# Antibody contacts on a Burkholderia acyl carrier protein

The serine of the Asp-Ser-Leu motif is where acyl carrier proteins carry their phosphopantetheine arm. In the Burkholderia protein targeted here, it lay among acidic and hydrophobic residues at the site of an antibody Fv. All structures and binding outcomes below were computed, and none came from an assay.

Target: MSNQSILEKVQIIVAHALDVAATDVSPEKSFRRDFRADSLDSVEIIMAIEDEFGIEFDQDTAARIDTVGELVAAIEQVQAPKCDASA

Starting Fv: VH: EVQLVESGPALVKPTQTLTLTCSFSGFSLSKSILVISWIRQPPGKALEWLALILFYKDIDYITYSSSLKTRLTISKDTSKSQVVLTMTNMDPVDTATYYCARLETGIRRTSRRFDLWGRGTLVTVSS VL: QPVLTQPPSASGTPGQRVTISCSGSSSNIGRNYVSWYQQVPGTAPKLLIYGNSNRPSGVPDRFSGSKSATSASLAISGLQSEDEADYYCAARSVEVSEILVFGGGTKLTVL

Backbone model:
Amino acid sequence: MSNQSILEKVQIIVAHALDVAATDVSPEKSFRRDFRADSLDSVEIIMAIEDEFGIEFDQDTAARIDTVGELVAAIEQVQAPKCDASA
Amino acid sequence: EVQLVESGPALVKPTQTLTLTCSFSGFSLSKSILVISWIRQPPGKALEWLALILFYKDIDYITYSSSLKTRLTISKDTSKSQVVLTMTNMDPVDTATYYCARLETGIRRTSRRFDLWGRGTLVTVSS
Amino acid sequence: QPVLTQPPSASGTPGQRVTISCSGSSSNIGRNYVSWYQQVPGTAPKLLIYGNSNRPSGVPDRFSGSKSATSASLAISGLQSEDEADYYCAARSVEVSEILVFGGGTKLTVL
């Protein structure tokens, strides 16, 4: 039984939004520098990610994301189980 | 479907501030993105893009024409389904038909287009 | 001077093919997608082409768009009298705005 990884799902979404090959959407790539994303591209990608993973980013987190790897890490952080015993 | 209607004064004196309203209907309430832009056209002249505002959650994305940004303010009123454009220090060269238009994206860079336009409103700047 | 340059006029006779050019640079057309708009005098613009070559529903297939290097072209085949209008290209240009700039427009006359 295999599941698509978070990275694989992100690659599909980003490749579609920015009209690039999914194989070019690697973790080190910057949305602004490598794909020339503008602010509207960024909002559209965030919206598609939130819909795909059933999550919501806060606005500060969304504003700080610049690389594909950072987007994957942000998704993982939002999906991580909370540890109630530590509070 | 989305409909767009511009409203505002037909006549403005030089130095006054112009306020235009774009009223829209048919906006989807769920996870739709709606992007509204203002575009003007002086009589017999080319189209000139002015400003853009986005409706999506609490996100405020606004951008202006770089040459006019110090004179323009765009805002939204979600409760009234309106976008408002304010342009300061009007001059006779600002006489134009002002359009609001939807920028359709399909959540894709290749799909960006102004697919729906209002009928436009003529604003004359004269003493 | 507009960032995107179009010939100010073009003409043709019914049944002919006419092309309208849109010249830009690597910072706009060269790296971005082009859309085309038709404006019949006294009316609002209407979308003809987006994403360089896609026709929205309701636009006849005699309208076509293409892009090569830093230029785009709108072609109208089987020219008809109702095609007499102004035509505008548009593309993203970071020099003017992050989102979009229009060309200077081309007045098409059908002889």

Antibody residues are prefixed H: (heavy) or L: (light) and numbered sequentially along each chain; target residues have no prefix. Each step was compared with the template, the best design up to then.

## 1. H:K31H and H:Y56N

H:K31 in CDR-H1 grazed M47, while H:Y56 in CDR-H2 packed against the helical residues V43 and M47 and hydrogen-bonded to E50. Computed binding went down sharply. The histidine made no lasting contact, the asparagine only brushed M47, and the H:K57 salt bridge to E50 broke. A small polar side chain probably left this hydrophobic patch uncovered.

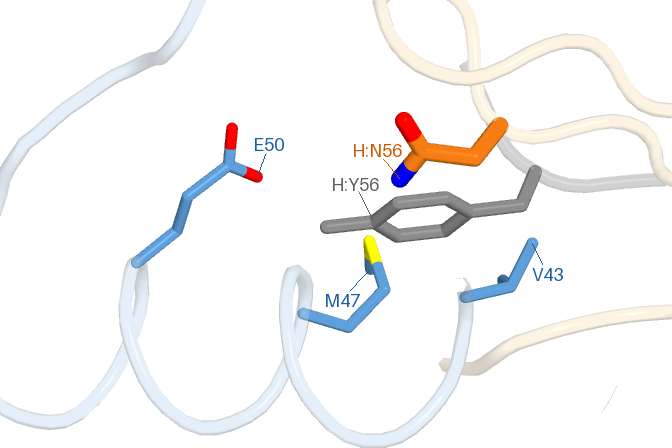
H:Y56N near V43, M47 and E50, with old side chains gray, new ones orange and target residues blue. Each close-up shows one of several predicted models, with close polar atoms joined by dashes; the discussion ignores those that don't recur across predictions.

## 2. H:L54M, H:I107L and H:T110I

H:L54 in CDR-H2 rested on V43; in CDR-H3, H:I107 lay against E44 and M47, and H:T110 against D19. The variant scored level with the template, which stayed. Methionine kept V43, leucine kept only E44, and isoleucine left D19, suggesting that the lost contacts mattered little.

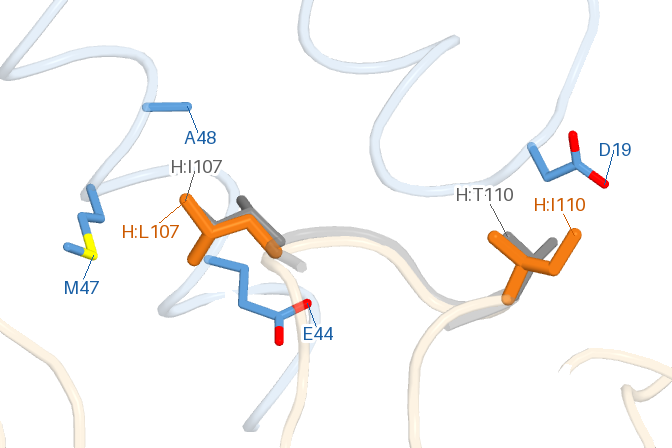
H:I107L and H:T110I with D19, E44, M47 and A48.

## 3. H:Y56W, H:R108Y and H:R109Y

H:Y56 covered V43 and M47, and H:R108 hydrogen-bonded to H16. Its CDR-H3 neighbor H:R109 formed a salt bridge with D41, packed against L18 and bonded to the backbone of A17, F35 and R36. The result was a poorer predicted binder. The pose shifted, with H:Y108 at D51 and E52 and H:Y109 at H16. Tryptophan added I46 and A62, but that apparently could not offset losing the H:R109 network.

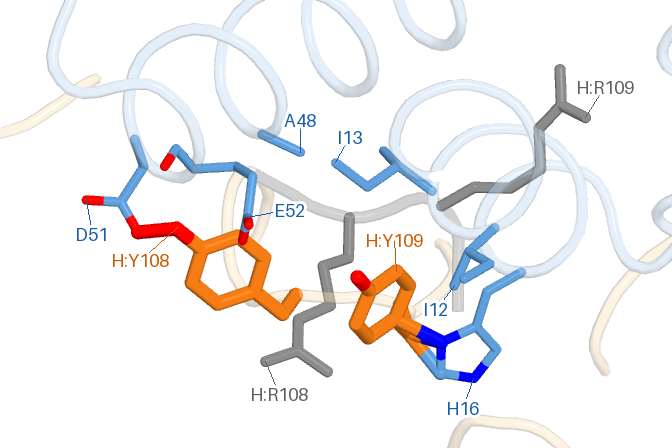
H:R108Y and H:R109Y near H16, D51 and E52, with the old binder overlaid on the new pose.

## 4. H:L54G, H:Y56Q and H:I107P

The three original residues together covered V43 and M47. This variant was far inferior by the score. Glycine lost contact, glutamine scarcely reached M47, and proline lay by H16 and A17. As in step 1, the H:K57 bridge to E50 disappeared along with the ring at H:56, which may have supported it.

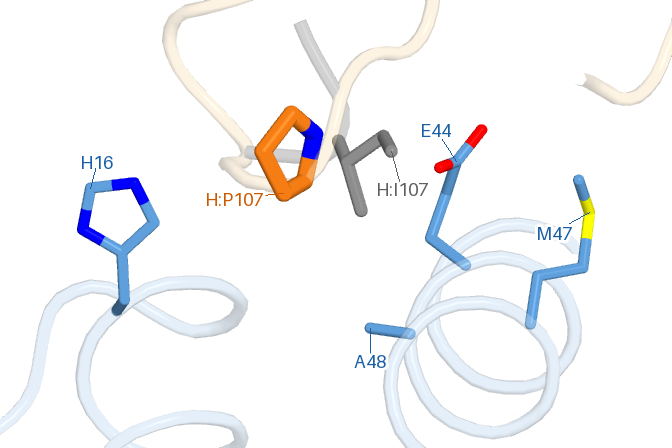
H:I107P with H16, E44, M47 and A48.

## 5. H:D60E and H:R109P

H:D60 in CDR-H2 only skimmed Q59, whereas H:R109 tied D41 to the nearby backbone. Computed binding went down. Glutamate found no partner, and proline merely packed against D19. L:R92 picked up D41, but proline has neither a charge nor a backbone NH, so the lost hydrogen bonds were a likely cost.

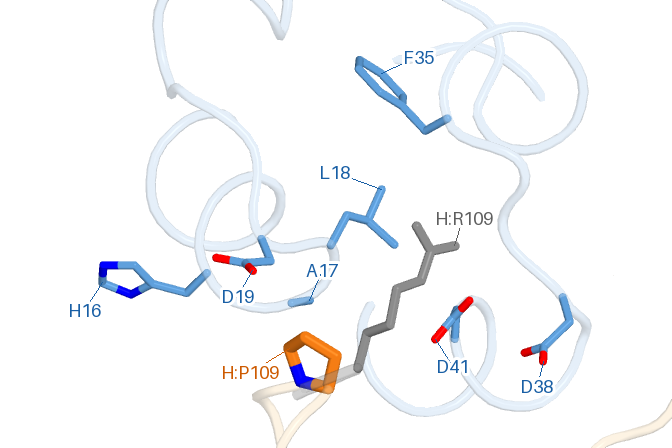
H:R109P with A17, L18, D19, F35 and D41.

## 6. H:R108V, H:R112L and L:R31N

H:R108 contacted H16, and L:R31 in CDR-L1 sat against the like-charged R36. H:R112 in CDR-H3 packed against L40 and formed salt bridges with D38, D41 and E44. The variant was expected to be a much weaker binder, and its placement could not be predicted reliably. Removing three positive charges, especially the one among the carboxylates, plausibly suited this acidic site poorly.

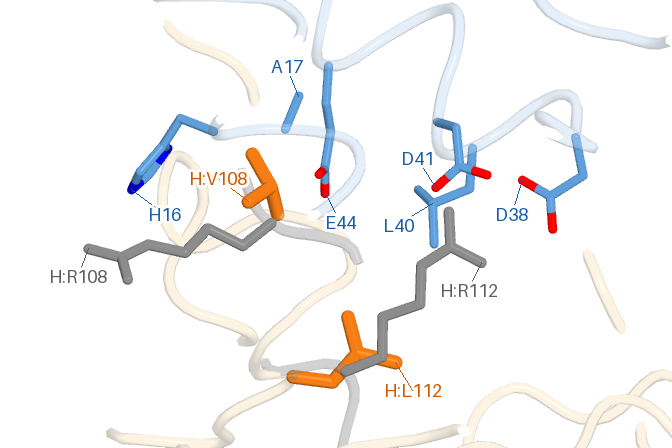
H:R108V and H:R112L with H16, D38, D41 and E44.

## 7. H:L54I, H:D58A and H:Y61H

In CDR-H2, H:L54 touched V43, H:D58 grazed Q59, and H:Y61 lay over S39 and L40. Computed binding was essentially unchanged, and the mutations were not kept. Isoleucine added L40, alanine stayed marginal, and histidine moved to V43 while framework residue H:T63 bonded to S39. These exchanges may have balanced out.

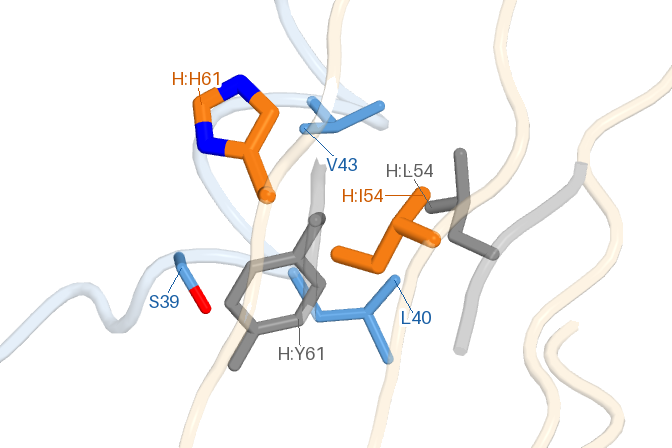
H:L54I and H:Y61H with S39, L40 and V43.

## 8. H:K57Q, H:R109K and H:T110V

H:K57 paired with E50, H:R109 with D41 and the backbone around it, and H:T110 touched D19. The variant scored far below the template. Glutamine lost the salt bridge and valine left D19. Lysine still paired with D41 but made none of the backbone bonds, suggesting that charge alone could not replace arginine's branched set of donors.

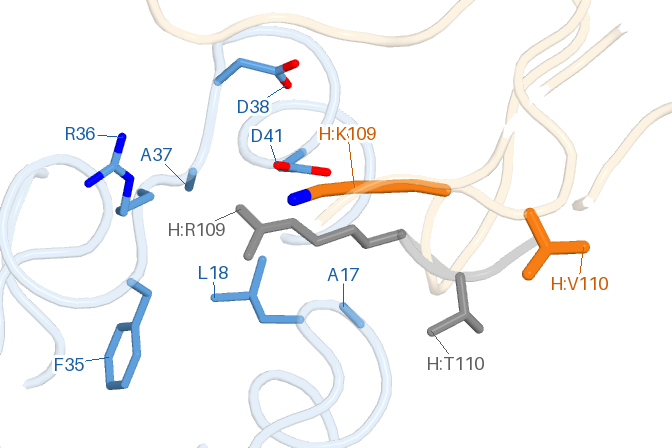
H:R109K and H:T110V with A17, F35, R36 and D41.

## 9. H:L54I, H:R108S and L:Y33P

H:L54 met V43, H:R108 met H16, and L:Y33 in CDR-L1 hydrogen-bonded to D19. The variant was an equivalent predicted binder, so the template remained. Isoleucine again reached L40, serine bonded to the H16 backbone, and proline lost D19. Neither the arginine nor the tyrosine appeared essential.

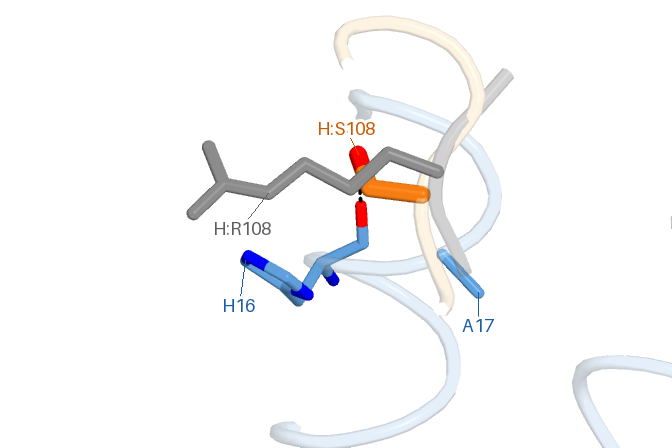
H:R108S with H16 and A17.

## 10. H:T105H, H:R112N and L:Y33K

H:T105 in CDR-H3 hydrogen-bonded to E44, H:R112 bridged three carboxylates, and L:Y33 bonded to D19. Computed binding went down steeply, and no dependable pose emerged. Loss of H:R112, shared with step 6, was the leading suspect, though a bulky histidine could also have crowded E44.

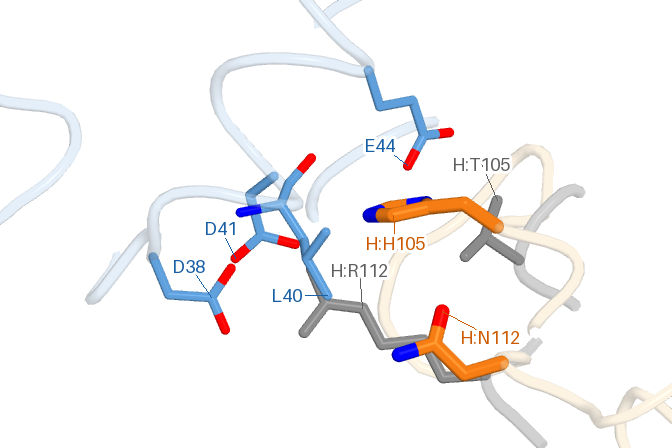
H:T105H and H:R112N with D38, L40, D41 and E44.

## 11. H:I33L, H:Y56F and H:I107G

H:I33 in CDR-H1 touched M47, H:Y56 met V43, M47 and E50, and H:I107 met E44 and M47. The variant scored above the template and replaced it. Leucine covered both V43 and M47, phenylalanine added I46, and glycine kept only glancing contacts. H:K57 gained a bond to the F57 backbone. Fuller hydrophobic packing seemed to outweigh the lost tyrosine hydroxyl, although no mutation was tested alone.

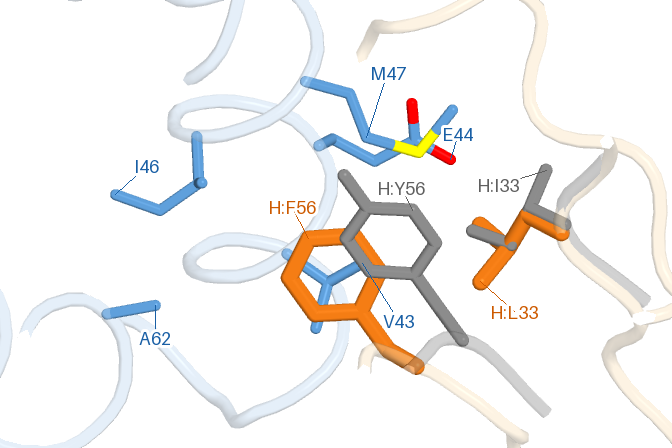
H:Y56F and H:I33L with V43, I46 and M47, with the old binder overlaid on the new pose.

## 12. H:R112Y and L:R92L

In this template, H:R112 bridged D38 and D41 and packed against L40, while L:R92 in CDR-L3 only brushed R36 and D41. The variant was a much poorer predicted binder. Leucine made no stable contact. Tyrosine kept L40 and hydrogen-bonded to both aspartates, so neutral bonds appeared an inadequate substitute for positive charge there.

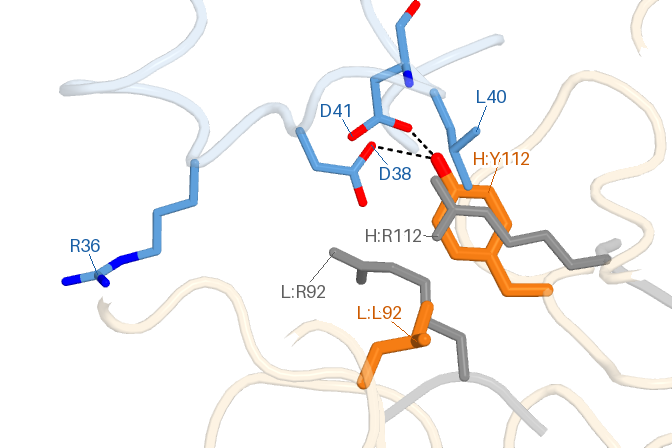
H:R112Y and L:R92L with R36, D38, L40 and D41.

## 13. H:L54P and H:T105S

H:L54 packed against L40 and V43; H:T105 packed against L40 and E44 and hydrogen-bonded to the latter. Computed binding went up, and both mutations entered the template. Proline retained only V43, and serine only the E44 bond. The contacts did not explain the gain, though proline may have stiffened CDR-H2.

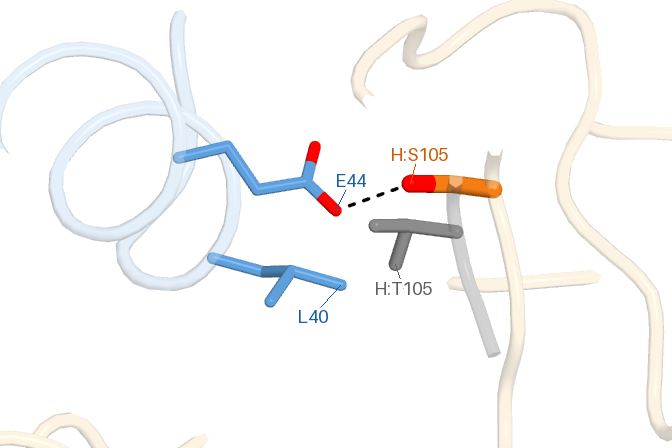
H:T105S with L40 and E44.

## 14. H:R109V and L:V94Q

H:R109 held D41 and the backbone of A17, L18, F35 and R36, while the backbone of L:V94 in CDR-L3 bonded to R36. The variant scored well below the template. Valine lost the target and glutamine hardly touched R36. L:R92 took up D38, D41 and the R36 backbone, but apparently could not stand in for the whole network.

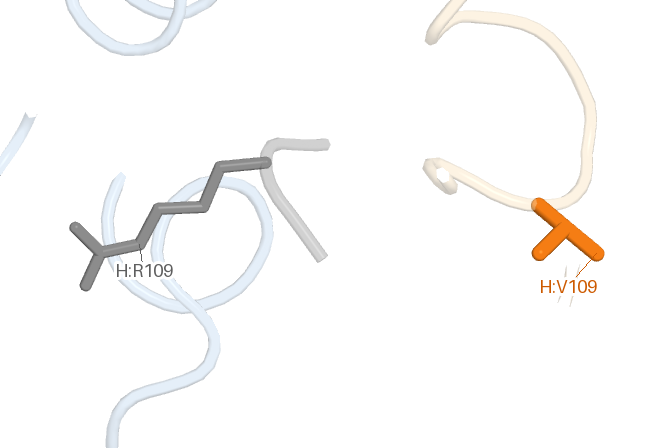
H:R109V, with the old binder overlaid on the new pose and no target residue near enough to draw.

## 15. H:R108S, H:S111N and H:R113W

In CDR-H3, H:R108 now only packed against H16, and H:S111 and H:R113 had no persistent contacts. The variant was superior by the score and became the template. Serine bonded to the backbone of H16 and A17, while asparagine and tryptophan stayed off the target. H:R112 traded D38 for E44, and L:R31 gained a salt bridge to D19. Because H:R108S had been part of a neutral result in step 9, the gain may have depended on the surrounding loop's shape.

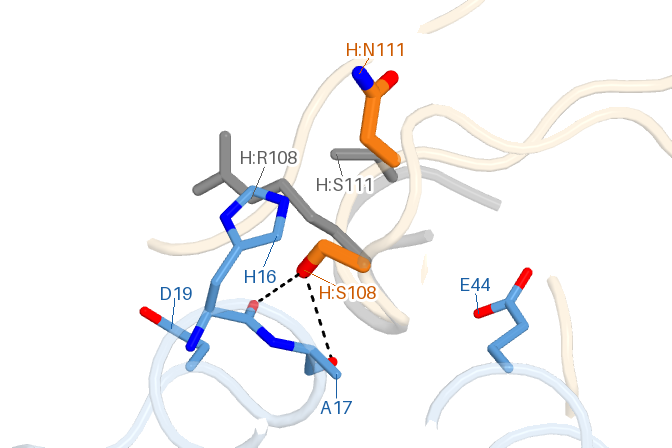
H:R108S and H:S111N with H16, A17, D19 and E44.

## 16. H:D58S, H:S108N and H:R109L

H:D58 grazed Q59, H:S108 bonded to H16 and A17, and H:R109 retained its network. The variant was expected to be a far weaker binder. H:S58 remained peripheral, and asparagine lost the hydrogen bonds at H:108. Leucine kept the main-chain bond to A17 and touched D41, but lacked the charge and donors that probably anchored the loop.

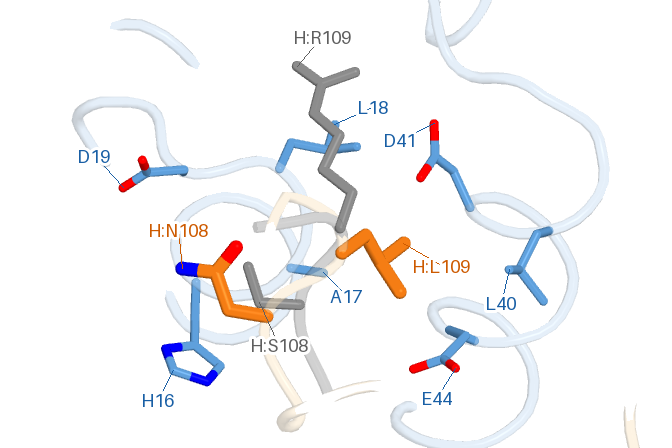
H:R109L and H:S108N with H16, A17, L18 and D41.

## The resulting design

The best design came from step 15. It carried H:I33L, H:L54P, H:Y56F, H:T105S, H:I107G, H:R108S, H:S111N and H:R113W, and scored far above the start, with a confidently modelled interface.

Final Fv: VH: EVQLVESGPALVKPTQTLTLTCSFSGFSLSKSLLVISWIRQPPGKALEWLALIPFFKDIDYITYSSSLKTRLTISKDTSKSQVVLTMTNMDPVDTATYYCARLESGGSRTNRWFDLWGRGTLVTVSS VL: QPVLTQPPSASGTPGQRVTISCSGSSSNIGRNYVSWYQQVPGTAPKLLIYGNSNRPSGVPDRFSGSKSATSASLAISGLQSEDEADYYCAARSVEVSEILVFGGGTKLTVL

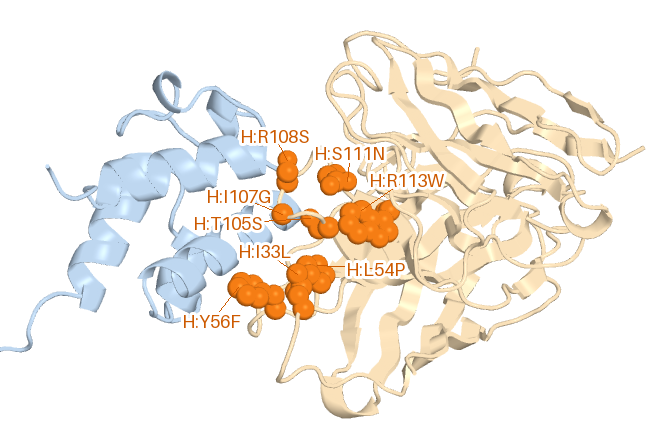
The final complex, with the target pale blue, the binder pale orange and the changed side chains as orange spheres.

## What the target wants

The predictions favored two arginines at the acidic patch: H:R109 for D41 and the backbone of A17, L18, F35 and R36, and H:R112 for D41 and a neighboring carboxylate. Every variant replacing either scored lower, though always with other mutations present.

Over V43, I46 and M47, they favored phenylalanine at H:56 with leucine at H:33, and H:K57 paired with E50 alongside. Small hydroxyl side chains suited H:105, facing E44, and H:108, facing the H16 and A17 backbone. H:54 and H:107 tolerated several residues.

The predictions argued against polar amides at H:56, neutral residues at H:112, and replacing H:R109, even with lysine.